# Nanobody variants against rice thioredoxin-like protein Clot

The target is the thioredoxin-like protein Clot from Oryza sativa subsp. japonica.

Target sequence: MTVEKVDATVADFDAHFDKLFAAGDDAEGKVKLLLFLADRDASSNQTWCPDCNVAEPVIYDRVEAAAKGKEKDVVLLRAYVGDKPTWRDPAHPWRADPRFRLTGVPTLIRWENGAAAARLGDDEAHLADKVDAVVNAAN

Starting nanobody, numbered sequentially rather than by an antibody scheme: QLQLVESGGGLVQAGGSMRLSCAASGSIFPFLMGWHRQAPGKQRELVAAILGDSTDIDDSVKGRFTISRDNTKNTVYLQMNSLKVEDTAVYYCARLSESRPNGFYWGQGTQVTVSS

Computed backbone of the complex, before any changes:
Amino acid sequence: MTVEKVDATVADFDAHFDKLFAAGDDAEGKVKLLLFLADRDASSNQTWCPDCNVAEPVIYDRVEAAAKGKEKDVVLLRAYVGDKPTWRDPAHPWRADPRFRLTGVPTLIRWENGAAAARLGDDEAHLADKVDAVVNAAN
Amino acid sequence: QLQLVESGGGLVQAGGSMRLSCAASGSIFPFLMGWHRQAPGKQRELVAAILGDSTDIDDSVKGRFTISRDNTKNTVYLQMNSLKVEDTAVYYCARLSESRPNGFYWGQGTQVTVSS
Repeated sequence: MTVEKVDATVADFDAHFDKLFAAGDDAEGKVKLLLFLADRDASSNQTWCPDCNVAEPVIYDRVEAAAKGKEKDVVLLRAYVGDKPTWRDPAHPWRADPRFRLTGVPTLIRWENGAAAARLGDDEAHLADKVDAVVNAAN
Repeated sequence: QLQLVESGGGLVQAGGSMRLSCAASGSIFPFLMGWHRQAPGKQRELVAAILGDSTDIDDSVKGRFTISRDNTKNTVYLQMNSLKVEDTAVYYCARLSESRPNGFYWGQGTQVTVSS
């Protein structure tokens, strides 16, 4: 089973999201995940948000384990919120977006049946057991 | 959601020592943790912070206070020595979050009263 990773910015997110996360297009066993992250610094390949830097390796480890051990196809859409000033702007489009109402990064969402079925915010996204619960929820 | 619960406050004589504890509901290892205090009529101020092995202690308490953590107990400590009446305040445990609008997760606070 495979993990399809797709990266998006604010500018192209809707195109990727609409293609990958169409309502009612849930193949049996396919797990659809949204991961909202701070932008990376090109020189260090780390994000400006330390919480993201801590959570990412845990999230990827648990997603890969689920794909291999559970024989599930996974779609992981990584949505970059922009640099720190862009994210801190209260008018940031994903803050008001009723699908996400994003309040912080990292945020991991399992998407099912056109809605957020499970969610981990910046206080829990580094916890392997919590990530497992989101990724391995029964269809 | 992460919850922080402070304990160890109370009444202590000037010159005395006290250790505050902050128990977290989950792992705190990767986070910037700190202690703040708020005296009556004053703004809340940072006292000490810890990230990994690095600590930063406010100049007003440097040499008297130390901060430490026990990752196996998900607990942050503030050791306060040579206490002064001016140290009387409510002490709050905090976790800094760079991406959240208000920047912090806060505990409910614990009162420290230093008597002369």

Every structure and effect described here comes from a computer prediction of the complex, and none has been measured.

## 1. Phe29His + Phe31Leu

With Phe29His + Phe31Leu in CDR1, the nanobody is predicted to bind better. Position 29 has no lasting contact with the target before or after. Phe31 lies against target Asp51 and His126, while the smaller Leu31 keeps only the histidine.

Elsewhere, binder Leu51, Glu98 and Pro101 gain contacts with target Pro50, Trp48 and Arg88, respectively, and some hydrogen bonds to target Asp122 and Asp123 disappear. The benefit may come from this resettling, though neither mutation can be credited alone. This variant becomes the parent sequence, on which further mutations are made.

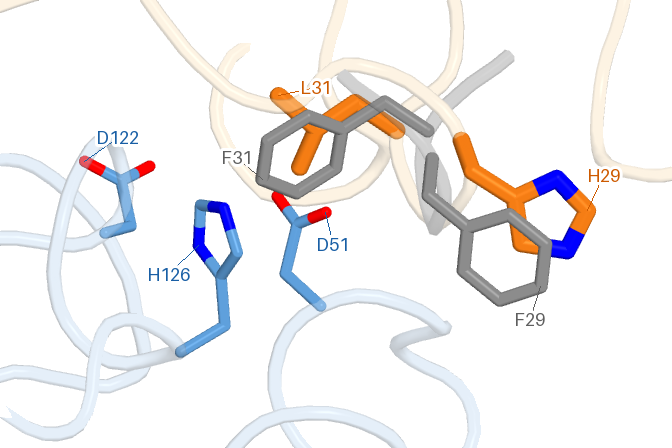
Phe29His + Phe31Leu, with old side chains in gray, new ones in orange, and target Asp51, Asp122 and His126 in blue. Throughout, dashed lines are the polar contacts of just the one model drawn; the discussion ignores those that don't recur across predictions.

## 2. Ser97Phe + Phe104Tyr

The CDR3 pair Ser97Phe + Phe104Tyr makes predicted affinity rise sharply. Position 97 gives up a hydrogen bond to target Asp51 and lays its new ring against target Asp122 and Asp123. Phe104 covers those same loop residues in the parent sequence, whereas Tyr104 makes no persistent contact.

One ring thus takes over from another. Even acidic residues offer backbone and carbon atoms for packing, and position 97 may reach that surface more comfortably. Both mutations are carried forward.

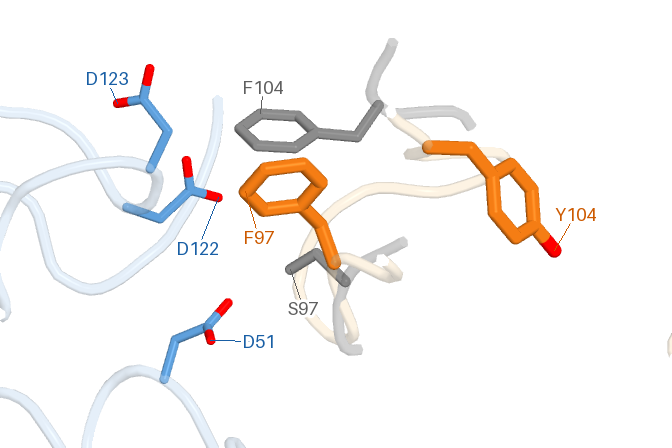
Ser97Phe + Phe104Tyr beside target Asp51, Asp122 and Asp123.

## 3. Phe97His + Arg100Asp

Phe97His + Arg100Asp, also in CDR3, sends computed binding far down. In the parent sequence, Phe97 rests on target Asp122 and Asp123, and Arg100 forms a salt bridge with that same Asp122. The variant cannot be placed reliably, so its contacts are unknown. Putting a negative charge beside an acidic loop is a plausible cause, and the more polar ring may contribute. The parent sequence stays.

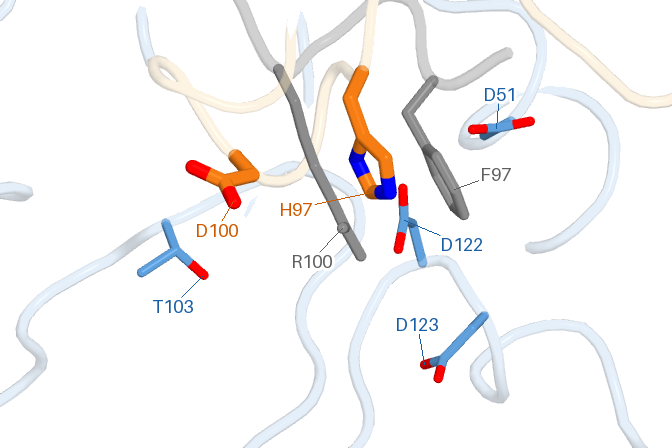
Phe97His + Arg100Asp with target Asp51, Thr103, Asp122 and Asp123.

## 4. Pro30Gly + Gly52Tyr

Combining Pro30Gly + Gly52Tyr leaves predicted affinity about the same. Pro30 in CDR1 sits against target Val54, while Gly30 only grazes target Pro50 and Val54. In CDR2, Tyr52 just reaches that valine, which Gly52 does not.

Binder Glu98 and Arg100 add packing against target Trp48 and Asp122, respectively, but Leu31 leaves target His126. The gains and losses may cancel, and the variant is not kept.

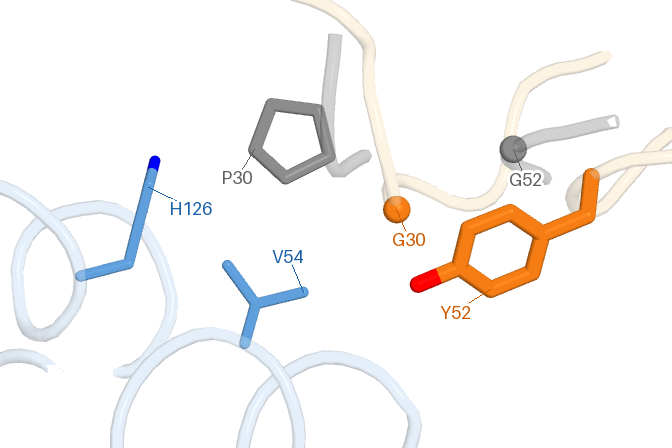
Pro30Gly + Gly52Tyr near target Val54 and His126.

## 5. Leu96Tyr + Arg100Asn

The CDR3 variant Leu96Tyr + Arg100Asn is predicted to bind much worse. The salt bridge from Arg100 to target Asp122 is gone, and the shorter, neutral Asn100 merely brushes target Thr103, Gly104 and Asp122. Tyr96 skims target Asp51, where Leu96 has no regular partner.

Binder Ser99 also loses its hydrogen bond to target Asp122, and new links from binder Gln1 and Arg95 to target Asp123 do not compensate. A looser hold on target Asp122 is a likely explanation, although bulk at 96 could matter too. Both mutations are dropped.

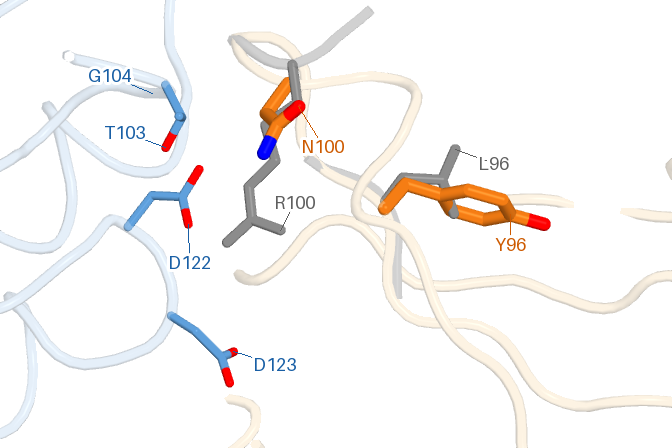
Leu96Tyr + Arg100Asn with target Thr103, Gly104, Asp122 and Asp123.

## 6. Arg95His + Phe97Tyr

With Arg95His + Phe97Tyr in CDR3, predicted affinity decreases. Binder Arg95 no longer supplies its salt bridge to target Asp51, and the nanobody docks differently. His95 is now at the edge of target Arg78. Tyr97, away from the acidic loop, meets target Lys5, Tyr60 and Arg78 and hydrogen-bonds to target Arg40 and Arg78.

Histidine is shorter than arginine and mostly uncharged, so the shift suggests that the salt bridge helps set the original orientation. The parent sequence is retained.

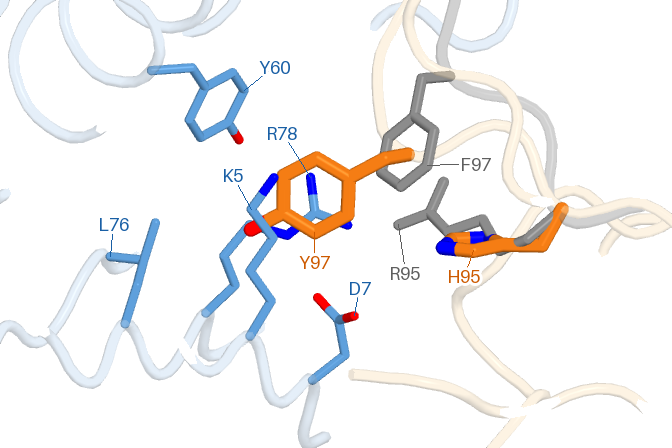
Arg95His + Phe97Tyr, with the old binder laid onto the new pose, near target Lys5, Tyr60 and Arg78.

## 7. Glu98Asp + Arg100Asn

Glu98Asp + Arg100Asn causes a large fall in predicted affinity. In the parent CDR3, Glu98 lies against target Pro50, pairs with target Lys84 and makes a backbone hydrogen bond to target Arg88, while Arg100 pairs with target Asp122. No dependable arrangement emerges for the variant, which is set aside.

Aspartate keeps the charge but shortens the reach. Because Arg100Asn also appears in variant 5, however, this result cannot show how much that shortening costs.

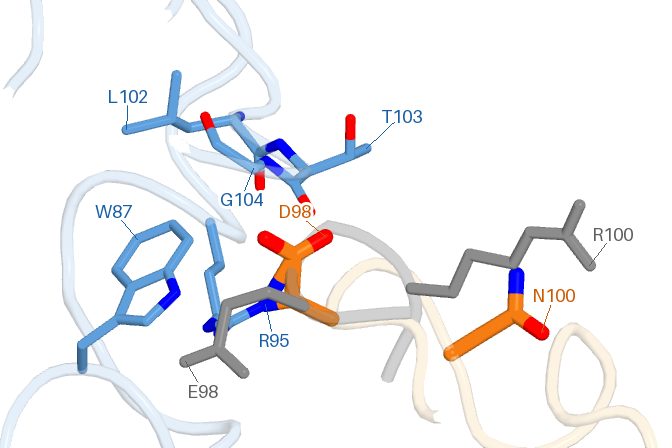
Glu98Asp + Arg100Asn, with the old binder overlaid on the new pose, beside target Trp87, Arg95, Leu102, Thr103 and Gly104.

## 8. Pro30Ile + Glu98Arg

For Pro30Ile + Glu98Arg, computed binding goes down steeply. The mutations replace the CDR1 proline next to target Val54 and the CDR3 glutamate paired with target Lys84, and the resulting complex is too uncertain to read. An arginine facing target Lys84 and Arg88 would be expected to repel them, though the isoleucine may share the blame. The parent sequence stands.

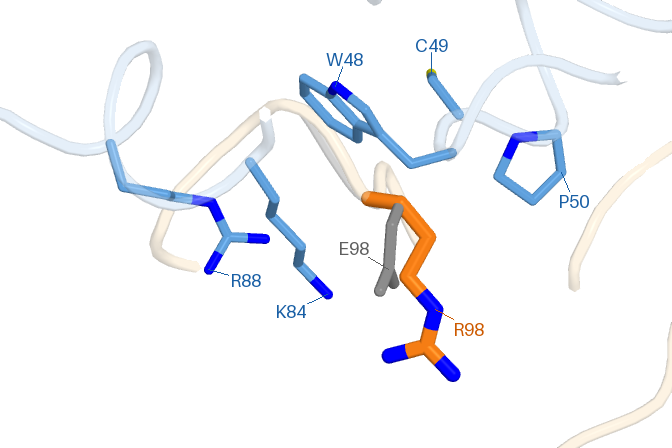
Glu98Arg with target Trp48, Cys49, Pro50, Lys84 and Arg88.

## 9. Phe97Ala + Pro101Asp

A nanobody carrying Phe97Ala + Pro101Asp in CDR3 is predicted to bind far worse. Without the ring that covers target Asp122 and Asp123, Ala97 makes only glancing contact with target Asp51 and Asp122. Binder Ser99 loses its hydrogen bond to target Asp122, and Tyr105 its packing against target Asp123.

There are gains as well. Asp101, replacing a proline with no stable contact, forms a salt bridge with target Arg95, and the binder's own Arg95 forms one with target Asp122. Surface charge pairs compete with water and may be worth less than the lost packing. Neither mutation is kept.

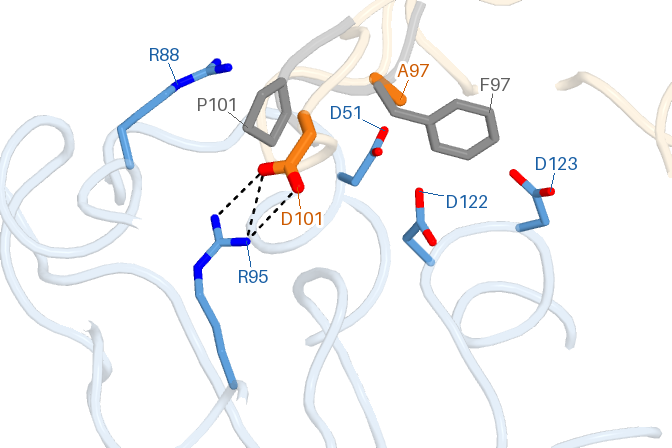
Phe97Ala + Pro101Asp among target Asp51, Arg88, Arg95, Asp122 and Asp123.

## 10. Pro30Met + Phe97Tyr

After Pro30Met + Phe97Tyr, computed binding is essentially unchanged. Met30 takes over the proline's contact with target Val54. Tyr97 keeps a ring on target Asp122 and Asp123 and adds a hydrogen bond to the latter. CDR1 gains contacts, but binder Ser99 and Tyr105 lose hydrogen bonds to the same aspartates.

Tyrosine therefore seems acceptable at 97, which points to Arg95His as the likelier problem in variant 6. The parent sequence remains in place.

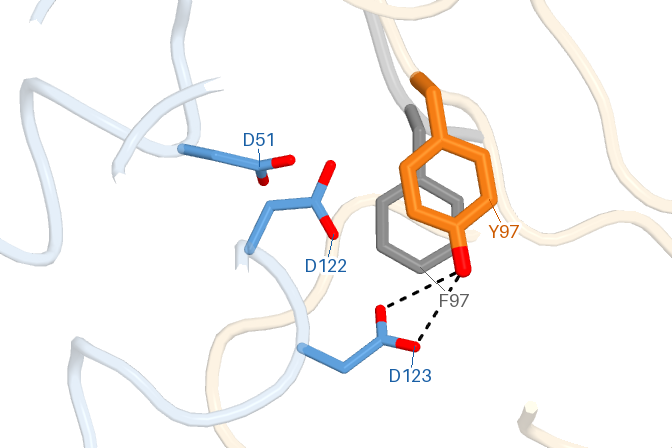
Phe97Tyr beside target Asp51, Asp122 and Asp123.

## 11. Pro30Tyr + Leu31Tyr

When CDR1 receives Pro30Tyr + Leu31Tyr, predicted affinity falls a long way. The parent's Pro30 and Leu31 touch target Val54 and His126, respectively, but the variant has no trustworthy placement. Adjacent large rings may crowd this part of the interface, although there are no reliable contacts to confirm it. The variant is discarded.

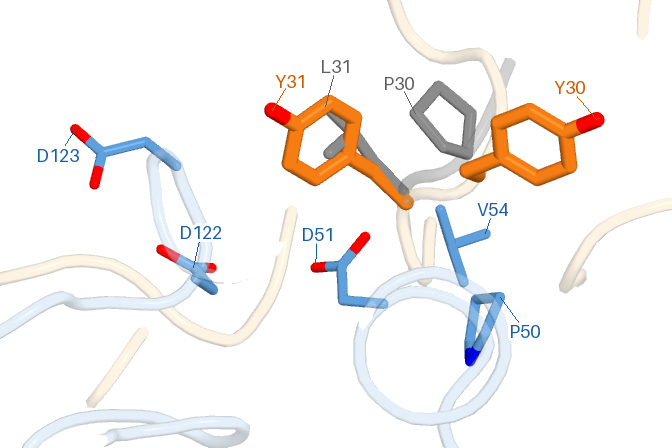
Pro30Tyr + Leu31Tyr, with the old binder superimposed on the new pose, near target Pro50, Asp51, Val54, Asp122 and Asp123.

## 12. Pro30Gly + Leu96Ile

With Pro30Gly + Leu96Ile, predicted affinity increases. In CDR1, Gly30 again trades the proline's packing on target Val54 for a light touch on target Pro50 and Val54, and Leu31 leaves target His126. In CDR3, neither leucine nor isoleucine at 96 engages the target consistently.

The contacts do not explain the gain. The branching of isoleucine close to the backbone might favor a useful CDR3 shape, but that is conjecture. This variant becomes the parent sequence.

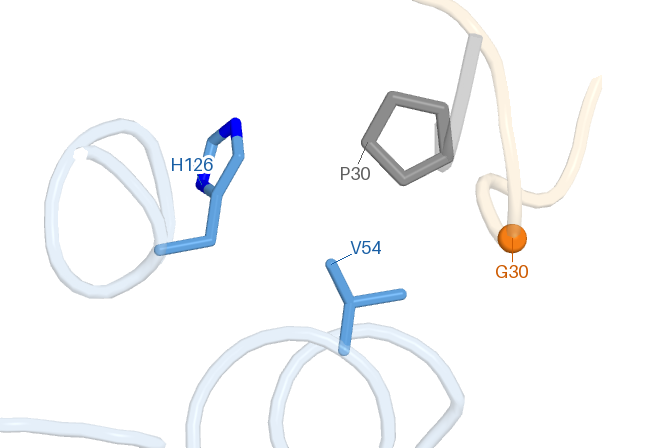
Pro30Gly with target Val54 and His126.

## 13. Arg95Glu + Tyr105Asn

Arg95Glu + Tyr105Asn, at the two ends of CDR3, is predicted to bind much worse. In the parent sequence, binder Arg95 pairs with target Asp51, and Tyr105 both lies against target Asp123 and hydrogen-bonds to it. The variant's position on the target is unresolved. Glutamate would turn an attraction into a repulsion and asparagine would remove the ring, so either could contribute. Neither is carried forward.

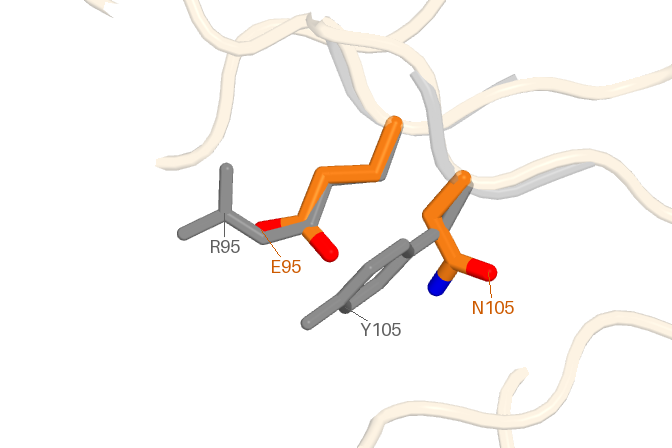
Arg95Glu + Tyr105Asn, with the old binder laid onto the new pose and no target residue near enough to draw.

## 14. His29Phe + Ile57Tyr

His29Phe + Ile57Tyr leaves computed binding roughly level. Either ring at CDR1 position 29 only skims target Val54, and CDR2 position 57 has no settled contact in either form. Binder Leu31 regains target His126 without an evident benefit. Both mutated sites appear peripheral, and the parent sequence is unchanged.

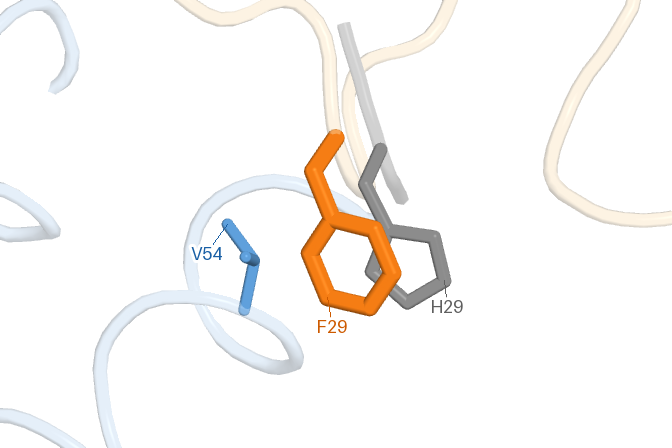
His29Phe near target Val54.

## 15. Gly30Leu + Ser99His

With Gly30Leu + Ser99His, predicted affinity decreases greatly. The parent's Ser99, in CDR3, nestles among target Trp48, Gly104 and Val105. Its backbone hydrogen-bonds to target Trp87, and it also bonds to target Asp122 and the backbone of target Val105.

The variant yields no credible docking. Histidine is probably too large for so snug a site, although leucine also adds bulk where Gly30 approaches target Pro50 and Val54. The parent sequence is kept.

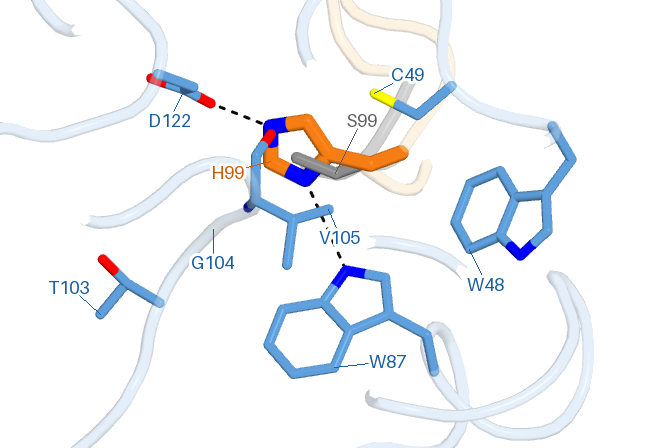
Ser99His among target Trp48, Trp87, Gly104, Val105 and Asp122.

## 16. Gly52Tyr

With Gly52Tyr alone, computed binding goes up slightly. Gly52 in CDR2 makes no lasting contact, whereas the tyrosine rests on target Val54. Binder Leu51 moves from target Pro50 to the same valine, while Tyr105 loses its hydrogen bond and packing with target Asp123. Covering the nonpolar valine may just outweigh those losses, and the mutation is kept.

This sequence differs from variant 4 only by Leu96Ile, which indirectly suggests that the isoleucine helps.

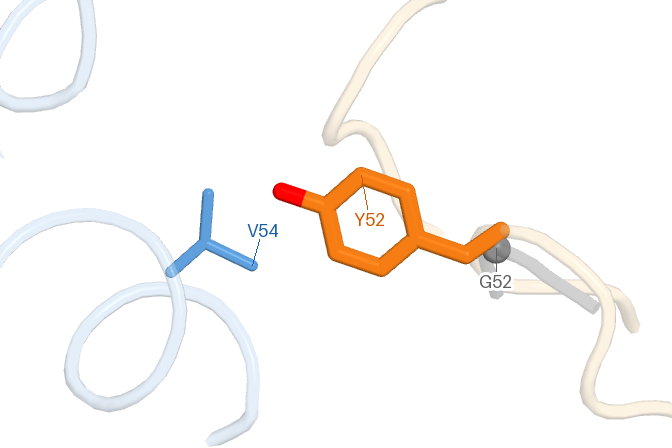
Gly52Tyr, with the old binder overlaid on the new pose, beside target Val54.

## What the target wants from a binder

Variant 16 is the best design overall and is predicted to bind far better than the start, with a confidently modelled interface. It carries Phe29His + Pro30Gly + Phe31Leu + Gly52Tyr + Leu96Ile + Ser97Phe + Phe104Tyr.

Final sequence: QLQLVESGGGLVQAGGSMRLSCAASGSIHGLLMGWHRQAPGKQRELVAAILYDSTDIDDSVKGRFTISRDNTKNTVYLQMNSLKVEDTAVYYCARIFESRPNGYYWGQGTQVTVSS

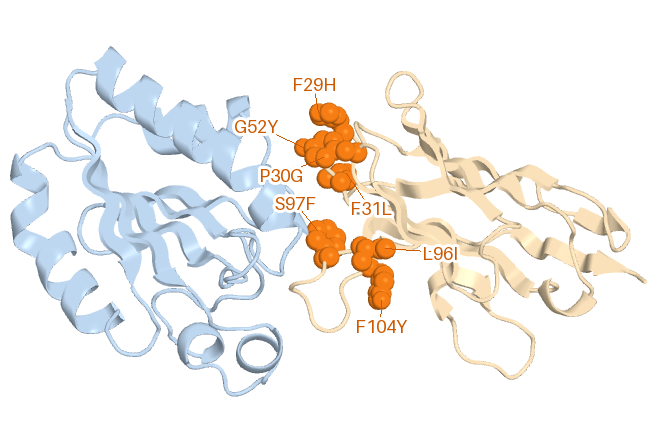
The final complex, with the target in pale blue, the binder in pale orange and side chains that differ from the start as orange spheres.

The predictions favor an interface carried by CDR3, with each charge matched to its surroundings. Binder Arg95 faces target Asp51, Arg100 faces target Asp122, and Glu98 faces target Lys84 and Arg88. Among these charges, they favor phenylalanine or tyrosine at 97 against target Asp122 and Asp123, and a small, hydrogen-bonding serine at 99 beside target Trp48, Gly104 and Val105. Isoleucine seems to suit 96 without touching the target. At the rim, binder Leu51 and Tyr52 cover target Val54, and Leu31 meets target His126.

The predictions disfavor variants that remove or reverse those CDR3 charges, put alanine or histidine at 97, enlarge Ser99, or place tyrosines at both 30 and 31. Each of these changes comes paired with another, so their individual costs remain inferences.